# Shaping a minibinder against a DjlA domain protein

The binder covers two helical stretches of the target and the loop between them, a surface where tyrosines lie among glutamines, small nonpolar side chains and charged residues. The target is the co-chaperone DjlA N-terminal domain-containing protein of Didymodactylos carnosus.

Target sequence: MSVTNDEHLKRITRWYYKDMWGGEYEPSTENFASLGKLLMHVAGADGELVDAERDWIIGYYSAMGAPPHIIESLKNYDPSSEDITAVLKQAAQKSKSKASIEKNTRRLLIFDGFRAASADKELHRKEKQAIYALAQKIGVDYDSVKAIEKLFKANLKWRQKGASVLTPDGIIPDFRR

Starting binder: MIYENVDELDEDELGKIAYDILKEKGLVKLTKNEFMFAVEQVDEEEALKALKAILKGFASSDEEEVKKFIEILEN

The predicted pose of the binder on its target:
Amino acid sequence: MSVTNDEHLKRITRWYYKDMWGGEYEPSTENFASLGKLLMHVAGADGELVDAERDWIIGYYSAMGAPPHIIESLKNYDPSSEDITAVLKQAAQKSKSKASIEKNTRRLLIFDGFRAASADKELHRKEKQAIYALAQKIGVDYDSVKAIEKLFKANLKWRQKGASVLTPDGIIPDFRR
Amino acid sequence: MIYENVDELDEDELGKIAYDILKEKGLVKLTKNEFMFAVEQVDEEEALKALKAILKGFASSDEEEVKKFIEILEN
């Protein structure tokens, strides 16, 4: 892996956090594997991680600039193979702070949880319960989770309105063939 | 004080008011944050029933049902 390829991926991650949330962020790609696994656990909480949810998680971290080896590990991950607490423990063991999830990304992870679990357009009760349980485990307080859920619902409506305004006829065919 | 507009409150509002009542009566060991997380994990219909009973000030049959509810949340 060339140095320029690694630096390019880091530039993508920095751009994403600045563009989406206005933040300054120096990426640590070590955390992306744990974060992706956690999303697969909450999205699969109703007993099955469906293809739409898995595809959303893989697409999300790919677009954020996750290195290829992280993406491959997520493609092969089965959330039934271990408990979510095992993922949190492993993340904490790798961290000098012993925190499972870095403080400044915890709320973003919960927002991403709502997004991933709703990838097939329906947020099931068990997935919602799993998102709330994860938030409690990583120290996001209840009122913050409620606010994040409201933000997610507003984001969903904004995306639906966006499709209506920006692509009113659906996907535009490629006529250049 | 009995709340007459209980059916107009959503679950979040019901939970927070119910917690304050339970805490004042010494019937809950959880913090408000822990209580609200625990309520989220319970069946919605059962939670709403118990929360409304708390706000309506405990009939004797409701008191036993409320105690069972709190026991579930704290375990």

The binder has 75 residues, so every higher residue number here belongs to the target. Binder helix 2 lies across the patch from Arg125 to Val145, while helix 1 reaches Tyr142 and Asp143. All structures and binding effects are computed estimates that only experiments could confirm. Each round mutates the incumbent, the best design so far.

## Round 1: D12N

Asp12, in helix 1, hydrogen-bonds to Tyr142 and sits near the like-charged Asp143. With asparagine, the design scores far below the incumbent, and its placement on the target becomes uncertain. Removing the charge might have eased repulsion, but the result suggests that the carboxylate is useful here.

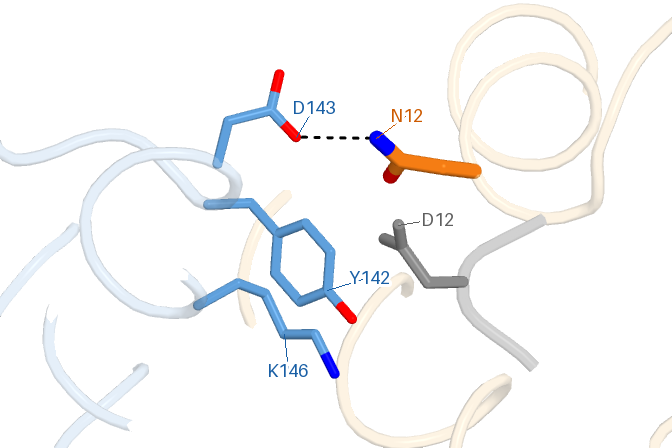
D12N beside target Tyr142, Asp143 and Lys146, with the old side chain gray, the new one orange and target residues blue. In every panel, a dashed line is a polar contact in that particular model; the discussion ignores those that don't recur across predictions.

## Round 2: E34H

Glu34, in helix 2, only grazes Gln136. Histidine ranks far worse and yields no dependable model of the complex. So slight a contact does not explain the loss.

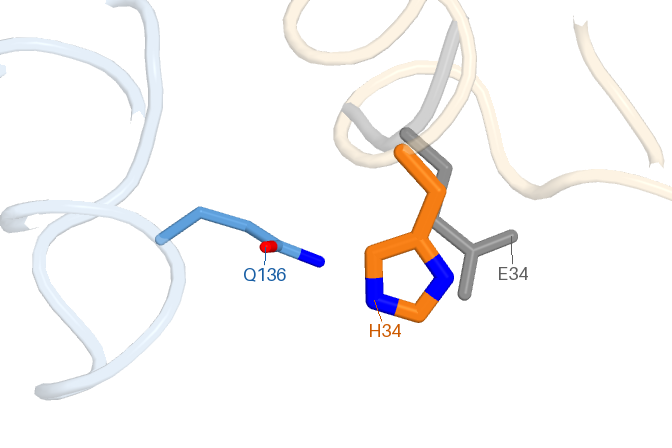
E34H beside target Gln136.

## Round 3: F37V, D43N, E44D

Phe37, in helix 2, nestles among Tyr132, Ala135, Gln136, Asp141, Tyr142 and Val145. Loop residue Asp43 and Glu44, in helix 3, just brush Arg125. The variant underperforms heavily in silico, with no clear binding mode. Valine may underfill the space of the ring, though the three effects cannot be separated.

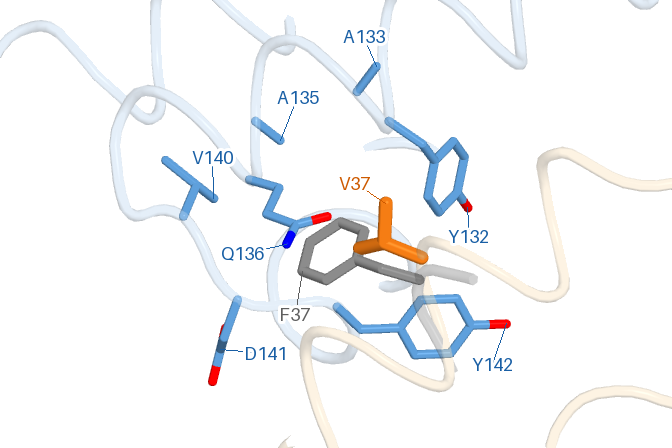
F37V among target Tyr132, Gln136 and Tyr142.

## Round 4: F37W, V42T, E44W

Phe37 sits between the tyrosines, loop residue Val42 hydrogen-bonds to Arg125 through its backbone, and Glu44 skims that arginine. This combination ranks far worse and cannot be placed reliably. Either tryptophan could be too bulky, but neither is tested alone.

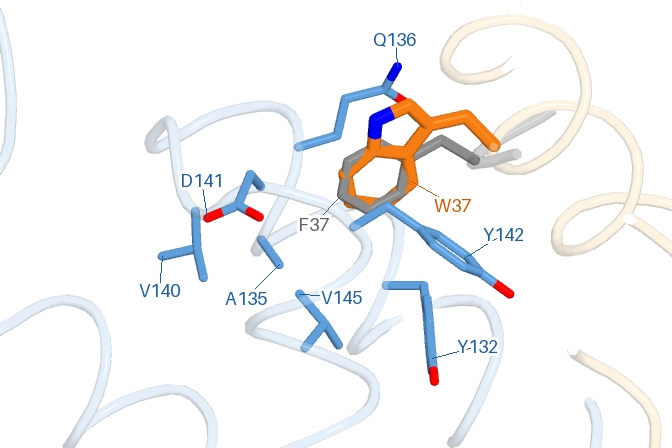
F37W among target Tyr132, Tyr142 and Val145.

## Round 5: D10T

Asp10 lies in the loop before helix 1, without lasting target contact. Threonine outperforms it in silico, and D10T enters the incumbent. Thr10 also stays clear of the target, so direct contacts do not explain the gain.

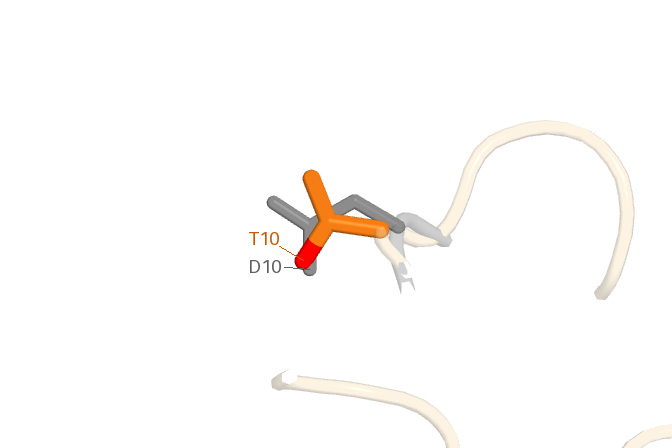
D10T, with no target residue near enough to draw.

## Round 6: N33V, F37A, V42I

Asn33, in helix 2, rests against Asp141 and hydrogen-bonds to the backbone of Tyr142. Phe37 touches both tyrosines, and the Val42 backbone bonds to Arg125. The triple mutant scores far below the incumbent and lacks a trustworthy docked position. Losing the Asn33 amide and the Phe37 ring plausibly costs both hydrogen bonding and packing, though no single mutation can be blamed.

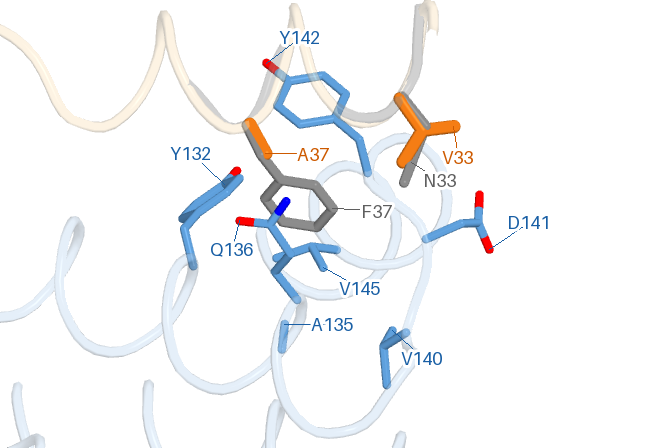
F37A and N33V laid onto the earlier design's pose, near target Tyr132, Asp141 and Tyr142.

## Round 7: M36I

Met36, in helix 2, leans on Tyr142. Isoleucine ranks far worse, leaving the arrangement of the complex in doubt. A shorter side chain that branches near the backbone may be unable to meet the ring as flexible methionine does.

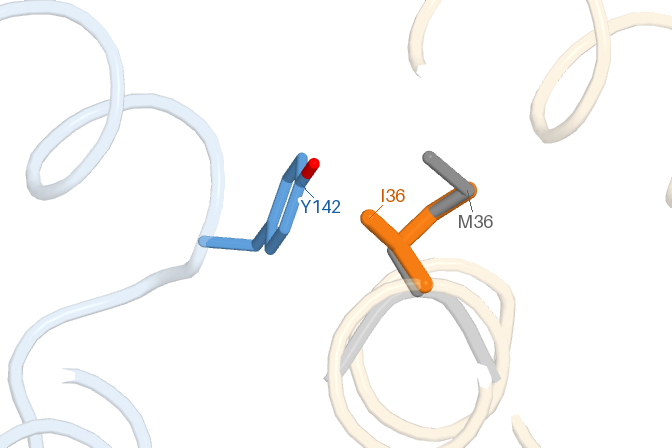
M36I laid onto the earlier design's pose, beside target Tyr142.

## Round 8: I2K

Ile2, near the binder's N-terminus, makes no sustained target contact. Lysine ranks about level with it and is not kept. Lys2 is equally uninvolved in the interface, which probably explains the tolerance.

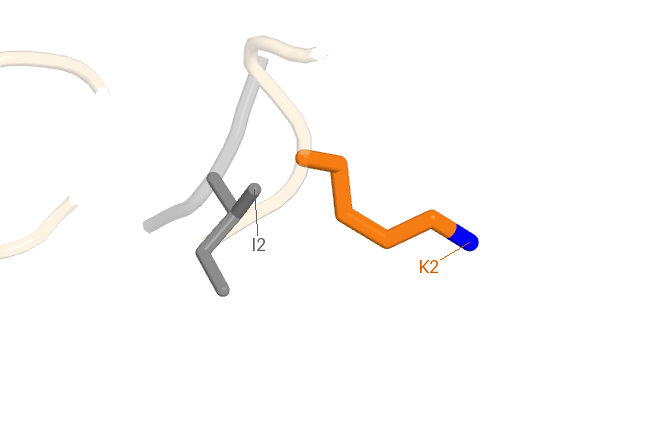
I2K, with no target residue in drawing range.

## Round 9: V42T

Val42 holds Arg125 through a backbone hydrogen bond. The threonine variant scores about the same, so valine stays. The bond survives, as expected of a main-chain interaction, and binder Asp12 gains a contact with Lys146 without evident benefit.

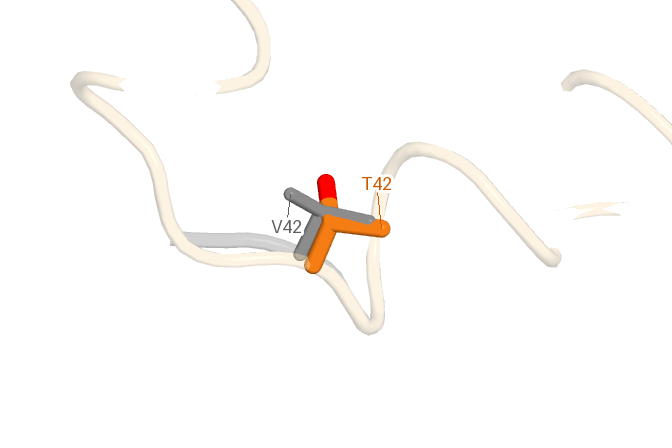
V42T, shown without target residues.

## Round 10: E44D

Glu44 has only a glancing contact with Arg125, and aspartate keeps its charge on a shorter arm. In silico, the mutant underperforms by a wide margin. No well-defined complex emerges, which that marginal contact does not explain. Since E44D is this costly alone, round 3 cannot be pinned on F37V.

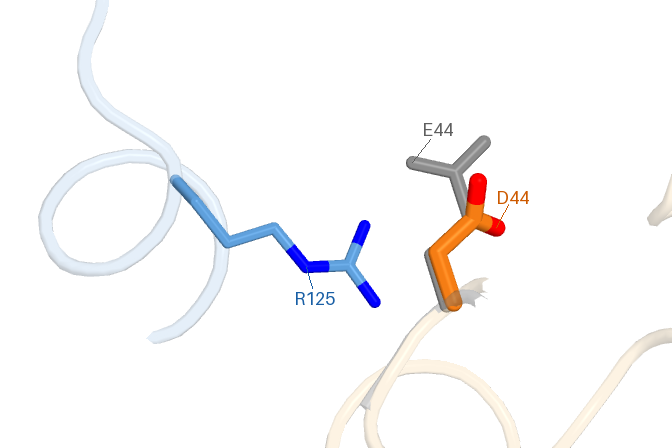
E44D laid onto the earlier design's pose, beside target Arg125.

## Round 11: E40M

In the incumbent, Glu40 of helix 2 forms salt bridges with Arg125 and Lys128, touches Tyr132, and hydrogen-bonds through its backbone to Arg125 and Gln129. Methionine ranks better and is carried forward.

Met40 keeps the backbone bonds and lies against Lys128 and Tyr132. Elsewhere, binder Glu11 picks up a salt bridge with Arg125, and Asp12 contacts Lys146. The tyrosine ring and the hydrocarbon stem of the lysine likely suit a nonpolar partner, which is also cheaper to strip of water than a carboxylate.

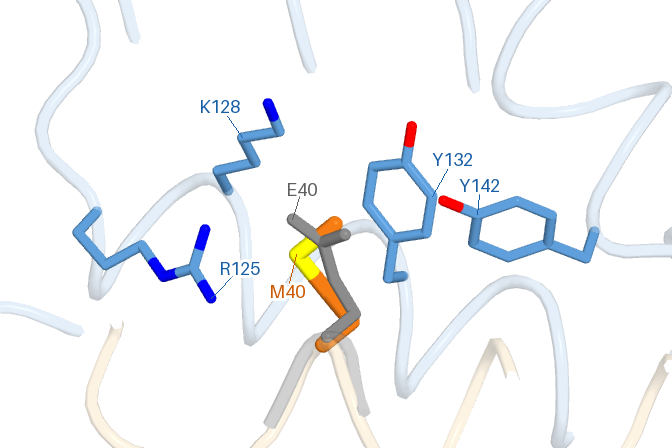
E40M among target Arg125, Lys128, Tyr132 and Tyr142.

## Round 12: D12E

Asp12 now touches Lys146 while bonding to Tyr142 near Asp143. Glutamate scores roughly on a par and is not adopted. Glu12 lacks the hydrogen bond but rests against Tyr142 and Lys146, still close to Asp143. Taken with D12N, this suggests that negative charge matters more than that particular bond.

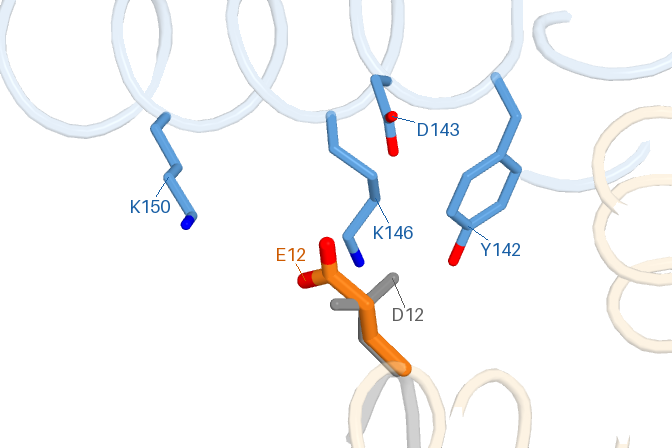
D12E near target Tyr142, Asp143, Lys146 and Lys150.

## Round 13: E11S, F37W, V42N

Glu11, in helix 1, pairs with Arg125, which the Val42 backbone also engages, while Phe37 spans the tyrosines. Together the mutations rank far worse, and no convincing bound orientation is found. Serine cannot form the salt bridge and tryptophan may crowd its site, but their shares are unknown.

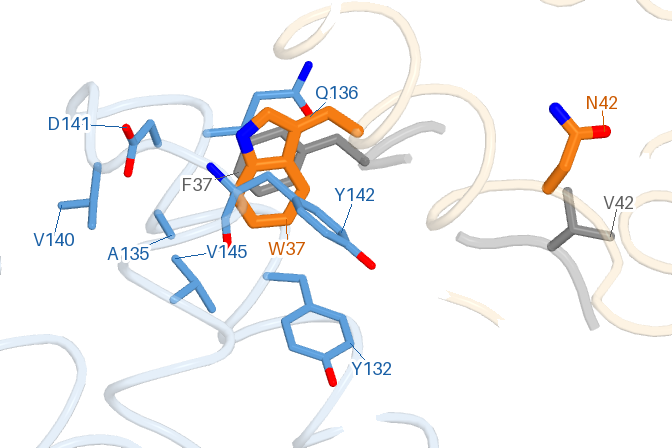
F37W and V42N, with target Tyr132, Gln136 and Tyr142.

## Round 14: L9M, M40I, F58G

Met40 lies against Lys128 and Tyr132, whereas loop residues Leu9 and Phe58 have no persistent target partner. The variant scores above the incumbent and replaces it, bringing all three mutations.

Ile40 retains the backbone bonds and contacts Gln129, Tyr132 and Tyr142, and binder Asp12 also settles against Tyr142. Met9 and Gly58 remain off the interface. Closer packing around Tyr142 is a plausible cause, although the loop mutations could contribute indirectly.

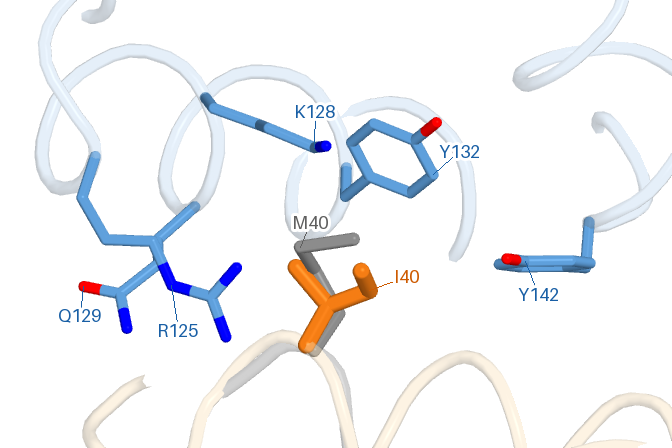
M40I among target Lys128, Gln129, Tyr132 and Tyr142.

## Round 15: E11Q, F37W, E44W

Glu11 forms its salt bridge with Arg125, Glu44 now rests against the same arginine, and Phe37 still meets both tyrosines. This set underperforms severely in silico, with no reliable placement. Two acids near Arg125 are gone, which may matter. Each F37W variant so far fares badly, but always in company with other mutations.

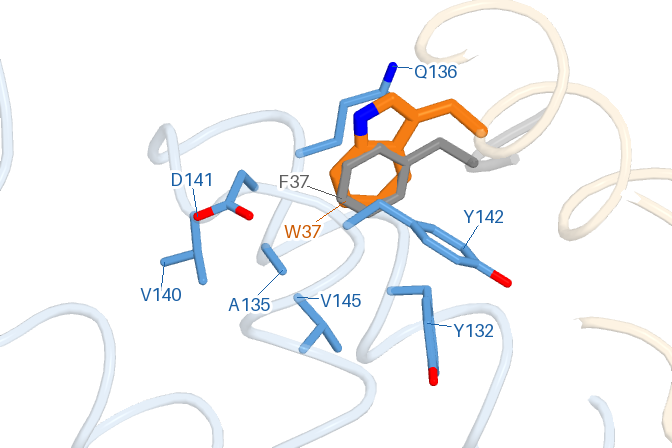
F37W near target Tyr132, Asp141 and Tyr142.

## Round 16: K16M, I40M, Q41E

Lys16, in helix 1, touches Tyr142 and forms a salt bridge with Asp143. Ile40 contacts Gln129 and both tyrosines, and Gln41, in helix 2, hydrogen-bonds with Gln129. The result ranks far worse than the incumbent.

Met16 keeps the Tyr142 contact without the salt bridge, Met40 trades Tyr142 for Lys128, and Glu41 merely skims Gln129 and Gln136. Binder Asp12 also loses its packing against Tyr142. The missing polar interactions probably contribute, though none is isolated.

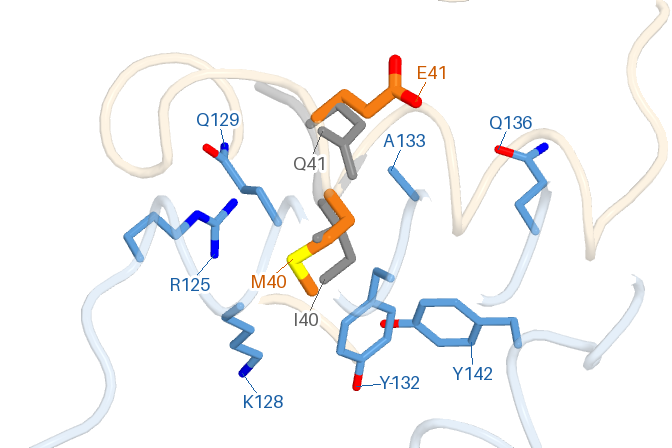
I40M and Q41E among target Lys128, Gln129, Tyr132 and Gln136.

## Round 17: I40E

Ile40 fits against Gln129, Tyr132 and Tyr142, and this mutation restores the starting residue. Glutamate scores far below isoleucine. It keeps the backbone bonds and regains salt bridges with Arg125 and Lys128, but its packing shrinks to Tyr132. As in round 11, nonpolar contact appears to be worth more here than charge pairing.

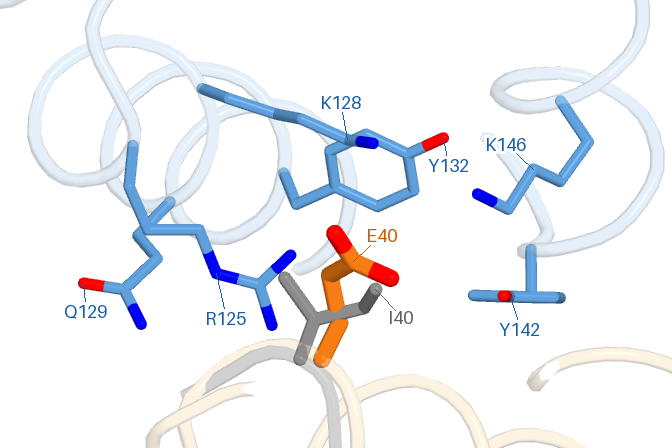
I40E among target Arg125, Lys128, Tyr132 and Tyr142.

## Round 18: F37E

Phe37 is surrounded by Tyr132, Gln136, Asp141, Tyr142 and Val145. With glutamate, the design ranks far worse. Glu37 reaches only Tyr142, binder Asn33 loses its hold on Asp141 and Tyr142, and Asp12 no longer presses against Tyr142. The ring thus seems to seat the surrounding interface, a role an acid near Asp141 fills poorly.

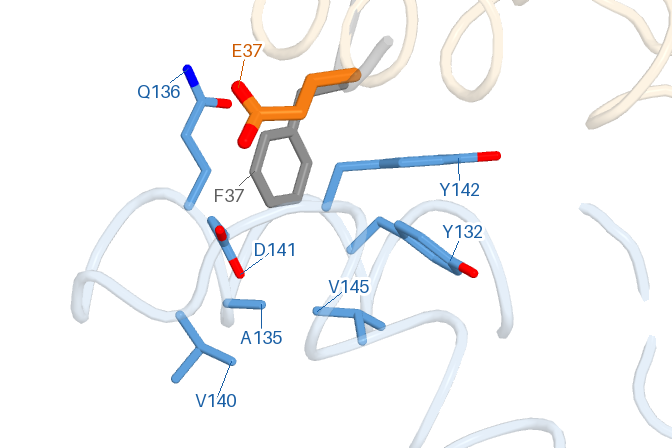
F37E among target Tyr132, Asp141, Tyr142 and Val145.

## What this target wants

The best design comes from round 14. It carries L9M, D10T, E40I and F58G, ranks far better than the start, and has a confidently predicted interface.

Final binder: MIYENVDEMTEDELGKIAYDILKEKGLVKLTKNEFMFAVIQVDEEEALKALKAILKGGASSDEEEVKKFIEILEN

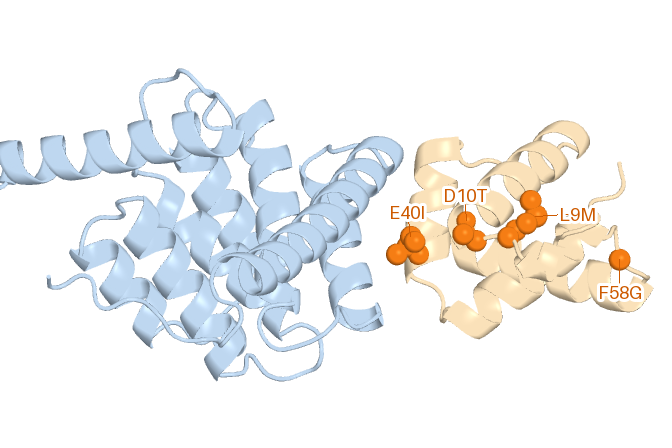
The final complex, with the target pale blue, the binder pale orange and side chains that differ from the start as orange spheres.

The predictions favor a nonpolar center against target Tyr132 and Tyr142, built from binder Phe37, flexible Met36 and a hydrophobic residue at position 40. Isoleucine and methionine each rank better than glutamate there, but they are never compared with each other in isolation.

Around this center, the favored design pairs Glu11 with Arg125 and Lys16 with Asp143, while Asn33 and Gln41 hydrogen-bond to Tyr142 and Gln129, respectively. Support for these four binder residues comes only from modelled contacts and combined mutations. Single mutations favor an acid at position 12 and allow valine or threonine at 42, where the backbone makes the bond. Thr10 helps for reasons the contacts leave open.

The predictions argue against glutamate at binder positions 37 and 40, isoleucine at 36 and asparagine at 12, and less conclusively against resizing Phe37. They also favor keeping Glu34 and Glu44, where E34H and E44D are costly even at the edge of the interface.